# Nanobody design review: a Campylobacter formyltransferase domain-containing protein

The target was the formyltransferase domain-containing protein from Campylobacter.

Target sequence: MNEVKEIFVSIGRDDINESMGSLLSCGVIDSMDIMALVSAIENRYKKSLDAQFITRDSFESFEAIKDMIDRAFGS

Starting nanobody, numbered sequentially rather than by an antibody scheme: QLQLVESGGGLVQAGGSMRLSCAASGSIFDAAIGWHRQAPGKQRELVAAIYGGFSYYDDSVKGRFTISRDNTKNTVYLQMNSLKVEDTAVYYCARWEFIGYRLHRYWGQGTQVTVSS

Predicted structure:
Amino acid sequence: MNEVKEIFVSIGRDDINESMGSLLSCGVIDSMDIMALVSAIENRYKKSLDAQFITRDSFESFEAIKDMIDRAFGS
Amino acid sequence: QLQLVESGGGLVQAGGSMRLSCAASGSIFDAAIGWHRQAPGKQRELVAAIYGGFSYYDDSVKGRFTISRDNTKNTVYLQMNSLKVEDTAVYYCARWEFIGYRLHRYWGQGTQVTVSS
Repeated sequence: MNEVKEIFVSIGRDDINESMGSLLSCGVIDSMDIMALVSAIENRYKKSLDAQFITRDSFESFEAIKDMIDRAFGS
Repeated sequence: QLQLVESGGGLVQAGGSMRLSCAASGSIFDAAIGWHRQAPGKQRELVAAIYGGFSYYDDSVKGRFTISRDNTKNTVYLQMNSLKVEDTAVYYCARWEFIGYRLHRYWGQGTQVTVSS
């Protein structure tokens, strides 16, 4: 199971899957979803997600989210 | 310069109710506003958020807490019912908005909520 999928499920968005793109730019998710996603990510990894890593591009796909996590937390 | 001021916290018995207020110095119309809380020894965590006409709630507070806003007063409220000892925390109001490409986050100073058994 993709850890990004688990994160979306944890915030009540089990309707989002890895085949989707343009999540933020097409309005599939909004700033409130981003707030919830960031909180879920921080809880899962027990680390703070610095705002410098959070951009409009960071939440456009599962790949973008995973890349942001890797850049922010190192691995 | 944007300011967020929380108020309404205090001591309440378990099972009781409390309403928190977050007054913003500017318009909140196009911003995501959230209530976060931080209990001693824990990470700050999102409790509820509002954006436009839509609301988000953490599972731990669904059915007990209600977030709302009054755009004429630039104020966001968190109505907390059926309070539990586990709800004890400092509650922070936060505004999240994209200014161009980057996310900007603004935090209030926090208000203490203590739930006694």

All structures and effects on binding described here were computed, and none was tested by experiment.

## 1. Positions 98 and 101

The first candidate put tryptophan in place of Phe98 and aspartate in place of Tyr101, both in the binder's CDR3 loop. Phe98 had rested against target Leu24, Ile34, Thr55 and Arg56. Tyr101 had touched target Thr55, hydrogen-bonded to Asp57 and paired backbones with Arg56.

With both swapped in, the nanobody ended up a stronger predicted binder and became the parent for further changes. Trp98 kept the same partners, perhaps covering them better with its larger ring. Asp101 kept the backbone bond but sat near the like charge of target Asp57, while binder Arg105 gained a salt bridge to target Glu42. Neither replacement could be credited alone.

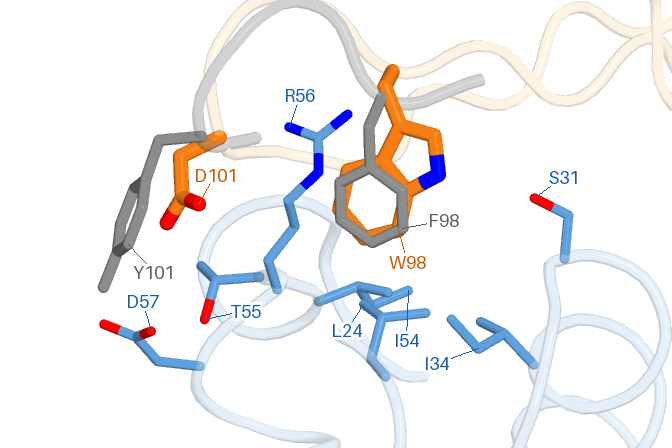
Tryptophan in place of Phe98 and aspartate in place of Tyr101, with old side chains gray, new ones orange, and target residues including Leu24, Ile34, Arg56 and Asp57 blue. Dashes in these pictures mark polar contacts in a single prediction; a bond that most other predictions lack is treated as absent in the text.

## 2. Positions 100 and 105

CDR3 received tyrosine in place of Gly100 and valine in place of Arg105. The Gly100 backbone had hydrogen-bonded to target Arg56, and Arg105 had engaged target Glu42 and the Leu49 backbone.

The pair made predicted binding worse and was dropped. Tyr100 preserved the backbone bond, but Val105 found no lasting partner and binder Arg102 left target Gln52. Losing glycine's flexibility may have strained the loop, although the two effects were not separated.

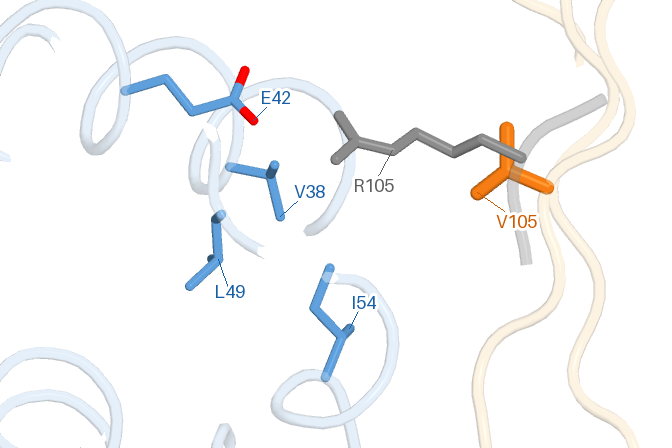
Valine in place of Arg105, with target Val38, Glu42, Leu49 and Ile54.

## 3. Positions 34 and 98

This candidate had isoleucine in place of Gly34 in CDR1 and leucine in place of Trp98 in CDR3. Gly34 had grazed target Met35, while Trp98 had covered target Leu24, Ile34, Thr55 and Arg56.

With both present, the binder's hold was predicted to loosen greatly, and the parent stood. The complex could not be modeled reliably. Isoleucine may have crowded Met35, or leucine may have been too small to replace the indole ring.

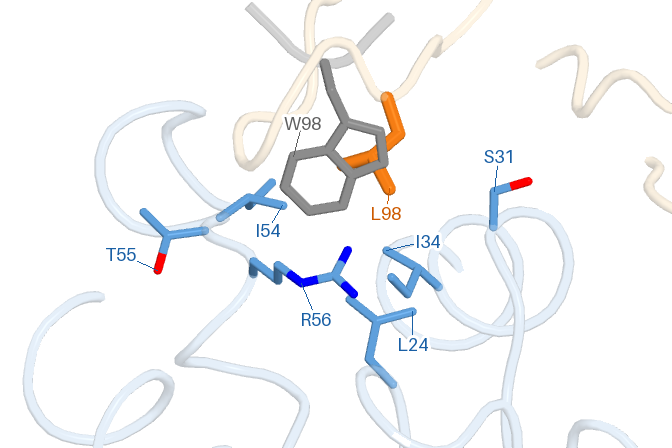
Leucine in place of Trp98, with target residues including Leu24, Ile34, Thr55 and Arg56.

## 4. Positions 96 and 102

CDR3 took tyrosine in place of Trp96 and histidine in place of Arg102. Trp96 had lain against target Met35 and Val38, and Arg102 against target Gln52.

For this pair, predicted binding was essentially unaffected, so the parent stayed. Tyr96 kept only Met35, and binder Trp98 lost target Leu24 and Ile34. His102 added contact with target Thr55 and a hydrogen bond to the Gln52 backbone, possibly offsetting those losses.

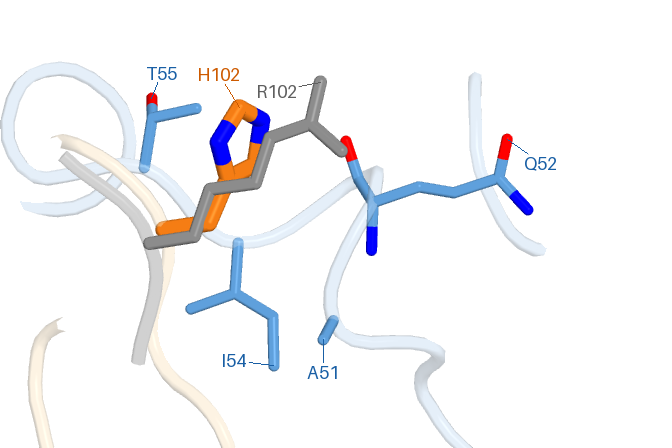
Histidine in place of Arg102, with target Ala51, Gln52, Ile54 and Thr55.

## 5. Positions 51 and 55

In CDR2, lysine went in place of Tyr51 and threonine in place of Ser55. Tyr51 had contacted target Ser31 and Met32, while Ser55 had only brushed Met32.

Swapping these in gave a stronger predicted binder, which became the parent. Lys51 kept Ser31 alone, and binder Thr55 remained marginal. The contacts did not explain the gain, though a positive charge near target Asp30 may have helped.

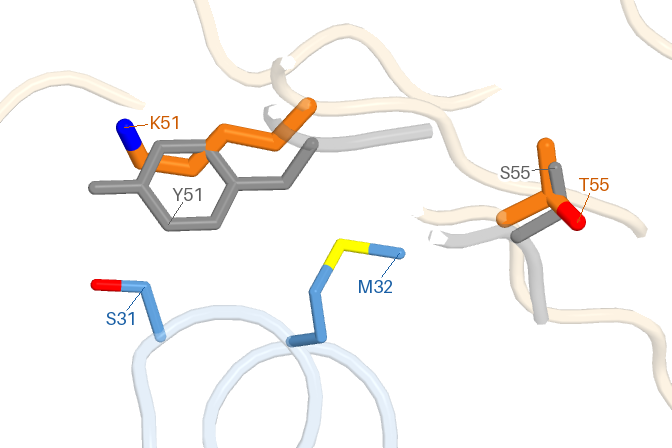
Lysine in place of Tyr51 and threonine in place of Ser55, with target Ser31 and Met32.

## 6. Positions 103 and 105

The CDR3 replacements were isoleucine in place of Leu103 and lysine in place of Arg105. Leu103 had leaned on target Ile54 and paired backbones with it. Arg105 had bonded to target Glu42 and the Leu49 backbone.

Together they made the nanobody bind worse in the prediction, and neither was kept. Ile103 preserved the Ile54 interactions, while Lys105 only skimmed target Leu49, Ala51 and Ile54. Isoleucine's branching near the backbone may have fitted poorly, but either replacement could have been responsible.

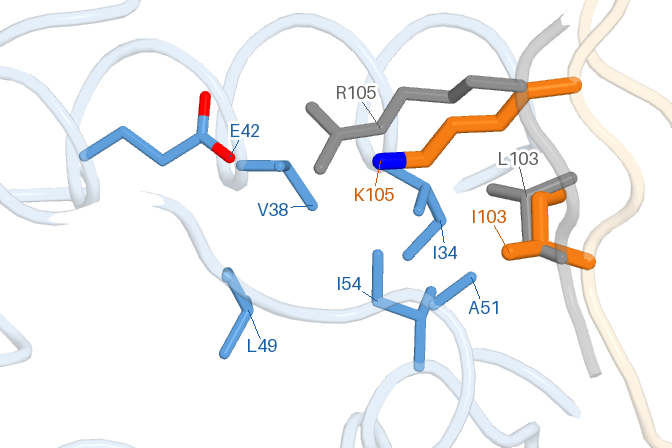
Isoleucine in place of Leu103 and lysine in place of Arg105, with target residues including Glu42, Leu49 and Ile54.

## 7. Positions 34 and 105

This candidate combined phenylalanine in place of Gly34 in CDR1 with histidine in place of Arg105 in CDR3. The glycine had been just within reach of target Met35, and the arginine had held target Glu42 and Leu49.

With these present, the hold was expected to loosen sharply, and both were discarded. No dependable binding arrangement emerged. As in candidate 3, a bulky residue had replaced Gly34, suggesting little room there, although that change was never made alone.

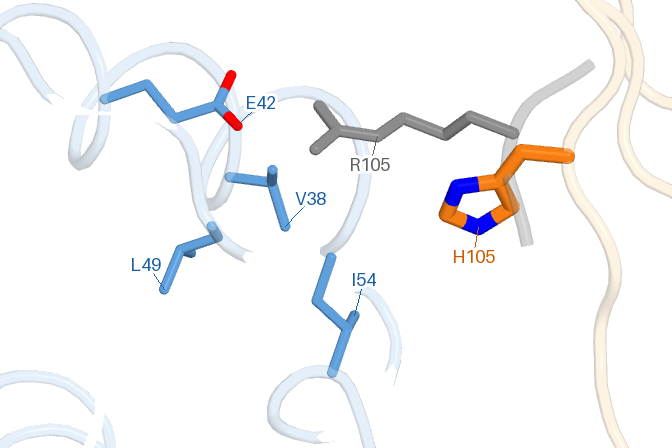
Histidine in place of Arg105, overlaid on the parent's pose, with target Val38, Glu42, Leu49 and Ile54.

## 8. Positions 96 and 101

CDR3 carried tyrosine in place of Trp96 and leucine in place of Asp101. Trp96 had touched target Met35 and Val38, and Asp101 had paired backbones with target Arg56.

Here predicted binding suffered badly, and the parent was retained. Tyr96 lost Val38, binder Ala49 lost Met35, and Leu101 kept the backbone bond. Because candidate 4 had tolerated Tyr96, leucine was the likelier cause, perhaps by leaving a hydrophobic group exposed to water.

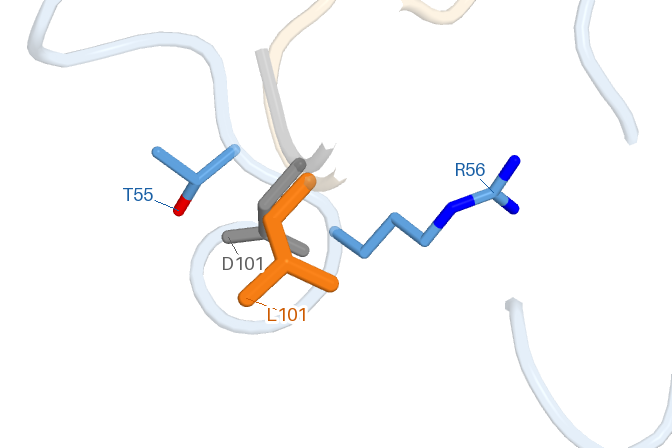
Leucine in place of Asp101, with target Thr55 and Arg56.

## 9. Position 33

The sole replacement was methionine in place of Ile33, a CDR1 residue in faint contact with target Met35.

The swap left a weaker predicted binder and was not adopted. Met33 stayed peripheral, while binder Lys51 gained target Met32 and binder Leu103 gained target Ile34. These contacts did not account for the decline.

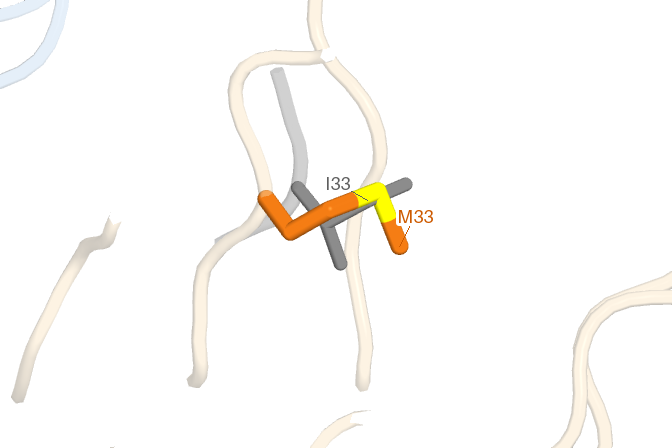
Methionine in place of Ile33, with no target residue near enough to show.

## 10. Positions 96 and 104

Tyrosine in place of Trp96 was now paired with valine in place of His104, also in CDR3. Trp96 had met target Met35 and Val38, and His104 had scarcely reached target Ala51.

These replacements made no clear difference to predicted binding, and the parent remained. Tyr96 kept Met35, and Val104 had no consistent partner. Binder Lys51 gained a salt bridge to target Asp30, which may have balanced lost CDR3 packing against target Ile54 and Thr55.

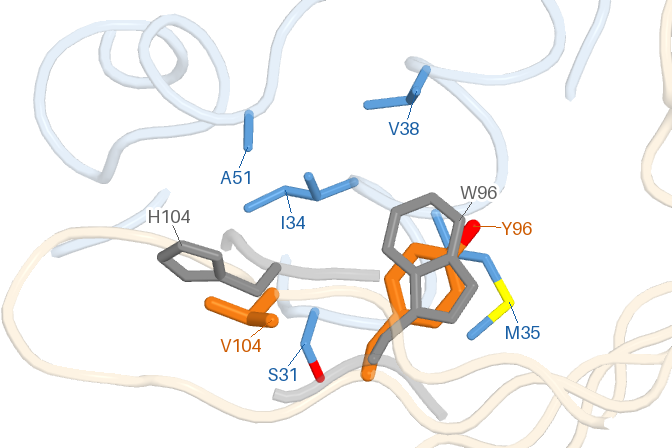
Tyrosine in place of Trp96 and valine in place of His104, with target residues including Met35, Val38 and Ala51.

## 11. Position 96

This candidate put arginine in place of Trp96, the CDR3 ring lying against target Met35 and Val38.

With arginine present, the predicted hold loosened greatly, and it was rejected. The binder could not be placed with any certainty. A charged group may have suited these hydrophobic partners poorly, at least with this parent's CDR3, which already carried Arg102 and Arg105.

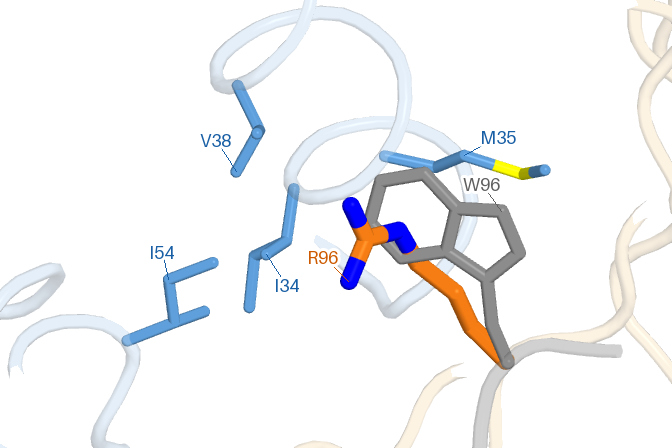
Arginine in place of Trp96, with target Ile34, Met35, Val38 and Ile54.

## 12. Position 105

CDR3 received alanine in place of Arg105, which had formed a salt bridge with target Glu42 and a hydrogen bond to the Leu49 backbone.

On this replacement, predicted binding improved, and the candidate became the parent. Ala105 made no persistent contact. Elsewhere, binder Gln43 bonded to the target Lys47 backbone, binder Lys51 bridged to target Asp30, and binder Tyr56 reached target Ile11, while some CDR3 packing was lost. The small side chain may have let the nanobody settle differently, outweighing the arginine's bonds.

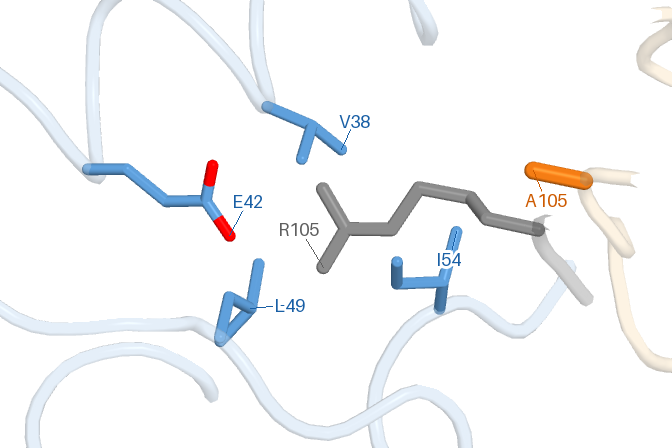
Alanine in place of Arg105, with target Val38, Glu42, Leu49 and Ile54.

## 13. Position 49

In CDR2, arginine went in place of Ala49, which had sat against Met32 and Met35 on a target helix.

Once it was swapped in, the nanobody ended up a far weaker predicted binder, so alanine stayed. Modeling gave no trustworthy complex. A long, charged side chain probably could not fit where a methyl group had met the methionines.

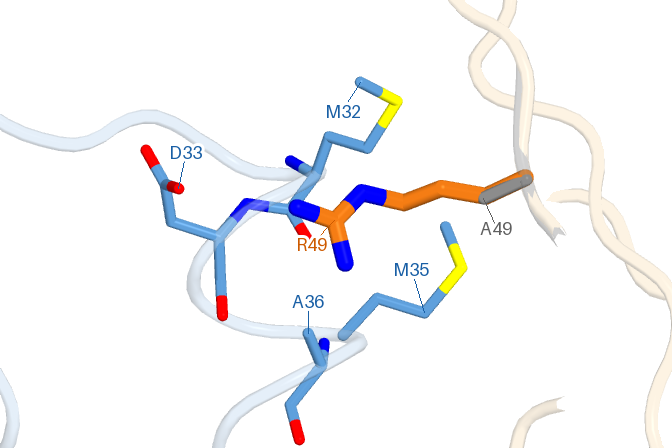
Arginine in place of Ala49, overlaid on the parent's pose, with target Met32, Asp33, Met35 and Ala36.

## 14. Positions 96 and 103

CDR3 took lysine in place of Trp96 and tyrosine in place of Leu103. Trp96 had contacted target Met35 and Val38. Leu103 had touched target Ser31 and Ile34 and paired backbones with Ile54.

The combination made predicted binding much worse and was set aside. Lys96 kept only Met35. Tyr103 spread across target Ser31, Ile34, Met35 and Ile54, bonding to the Ser31 and Met35 backbones but losing the Ile54 pairing. That loss, or lysine's charge beside Met35, may have outweighed the added contacts.

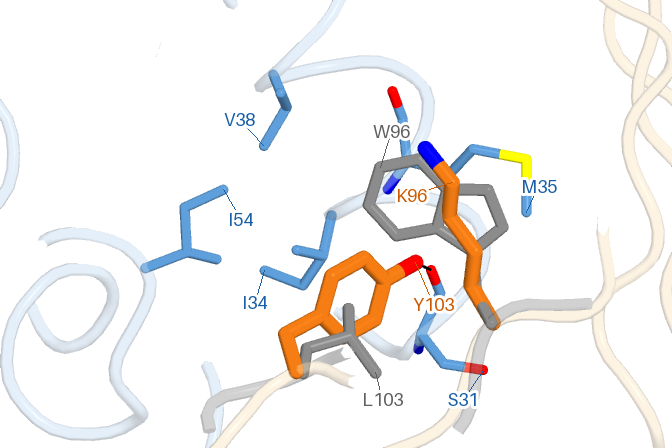
Tyrosine in place of Leu103 and lysine in place of Trp96, with target Ser31, Ile34, Met35, Val38 and Ile54.

## 15. Positions 102 and 104

The CDR3 replacements were phenylalanine in place of Arg102 and valine in place of His104. Arg102 had rested on target Gln52, while His104 had lacked a regular partner.

With both present, the hold was predicted to tighten, and this became the parent. Phe102 lay across target Gln52 and Thr55, and Val104 stayed uninvolved. The ring's broader coverage was a plausible cause, though it was not tested alone.

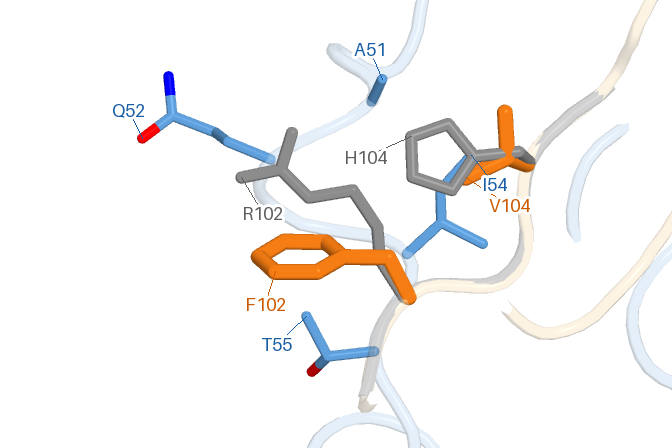
Phenylalanine in place of Arg102 and valine in place of His104, with target Ala51, Gln52, Ile54 and Thr55.

## 16. Positions 29 and 96

This candidate had arginine in place of Phe29 in CDR1 and arginine in place of Trp96 in CDR3. Phe29 had made no sustained target contact, and Trp96 by now touched only target Met35.

For this pair, predicted binding was about unchanged, and the parent was kept. Arg29 found no partner, Arg96 retained Met35, and binder Ala32 and His36 gained contacts on the same helix. The contrast with candidate 11 suggested that context mattered: removing Arg102 and Arg105 may have made a new charge tolerable, although Arg29 could also have contributed.

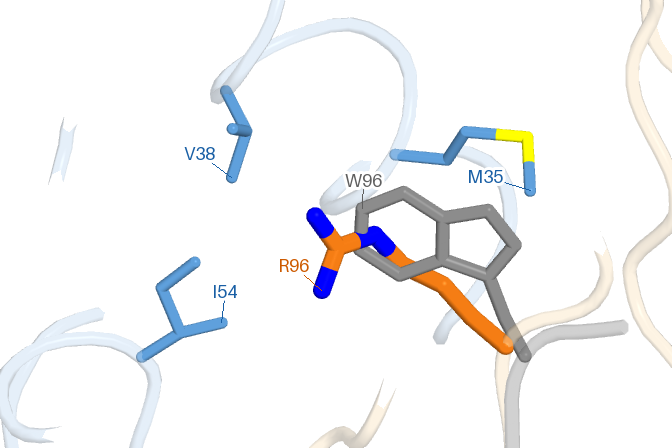
Arginine in place of Trp96, with target Met35, Val38 and Ile54.

## 17. Position 54

CDR2 received glycine in place of Phe54, which had made only glancing contact with target Met32.

After the swap, the nanobody was predicted to bind much like the parent, which stayed. Gly54 was similarly marginal and no other contacts shifted, suggesting that the ring had contributed little.

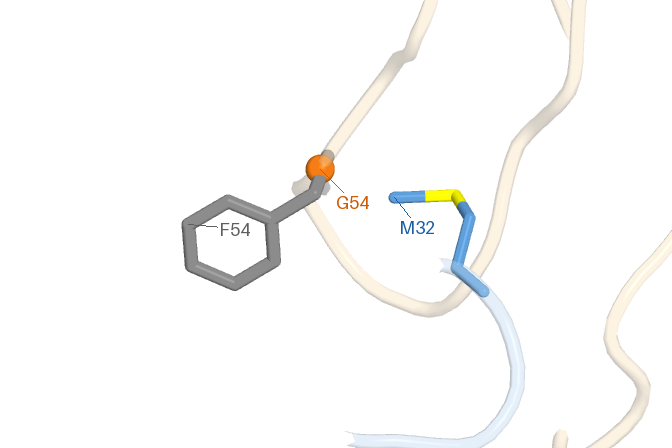
Glycine in place of Phe54, with target Met32.

## 18. Positions 98 and 102

CDR3 carried tyrosine in place of Trp98 and methionine in place of Phe102. Trp98 had covered target Leu24, Ile34 and Arg56, and Phe102 had covered target Gln52 and Thr55.

The two made predicted binding far worse, and neither was carried forward. Tyr98 exchanged Ile34 for target Ser31, while Met102 left its predecessor's partners for target Ala51. Binder Asp101 also approached the like charge of target Asp57. Poorer aromatic coverage at either position was a likely cause.

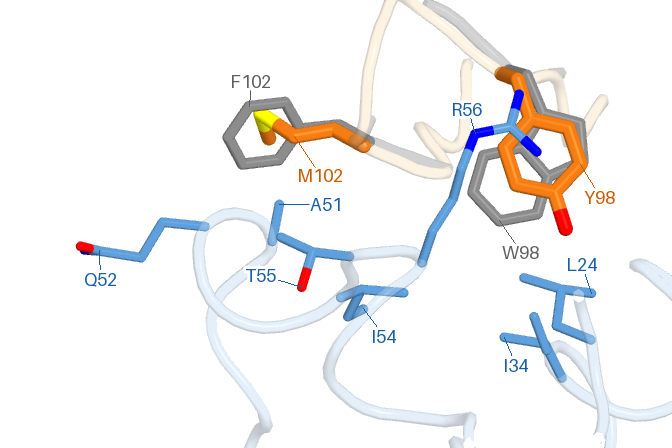
Tyrosine in place of Trp98 and methionine in place of Phe102, with target residues including Leu24, Ile34, Gln52 and Thr55.

## The resulting design

Candidate 15 was the best overall, with a confidently modeled interface and far better predicted binding than the start. It carried Lys51, Thr55, Trp98, Asp101, Phe102, Val104 and Ala105.

Final sequence: QLQLVESGGGLVQAGGSMRLSCAASGSIFDAAIGWHRQAPGKQRELVAAIKGGFTYYDDSVKGRFTISRDNTKNTVYLQMNSLKVEDTAVYYCARWEWIGDFLVAYWGQGTQVTVSS

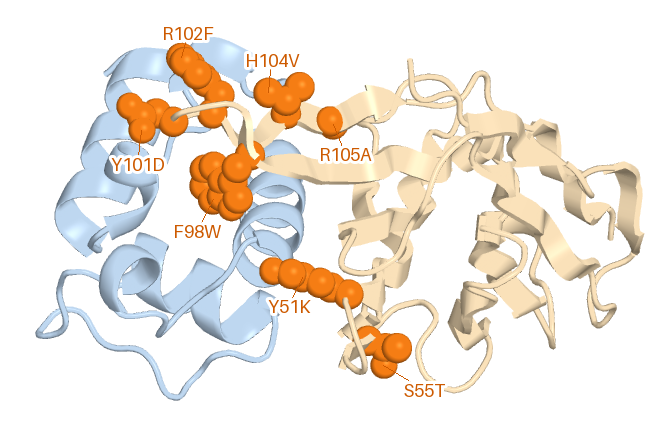
The whole final complex, with the target pale blue, the binder pale orange and side chains that differ from the start as orange spheres.

## What the predictions favored

The predictions favored a CDR3 attached through its backbone, with Gly100 and Asp101 bonding to target Arg56 and Leu103 to target Ile54. Its preferred side chains were tryptophan at 98 against target Leu24, Ile34 and Arg56, phenylalanine at 102 over target Gln52 and Thr55, and leucine at 103 against target Ser31 and Ile34. Most of these preferences came from paired replacements. Only alanine at 105 improved predicted binding by itself. Tryptophan at 96 suited target Met35, while tolerance of tyrosine or arginine depended on context.

Outside CDR3, binder Leu46, Ala49 and Tyr56 supplied hydrophobic contact along the target helix bearing Met32, Met35 and Ala36, and the binder's polar Gln43 met the target loop from Lys46 to Ser48. Of these, only Ala49 was varied.

The predictions favored keeping binder positions 34 and 49 small and retaining Ile33. They went against candidates with leucine or tyrosine at 98, tyrosine at 100, leucine at 101, or isoleucine or tyrosine at 103, even when those candidates gained new contacts.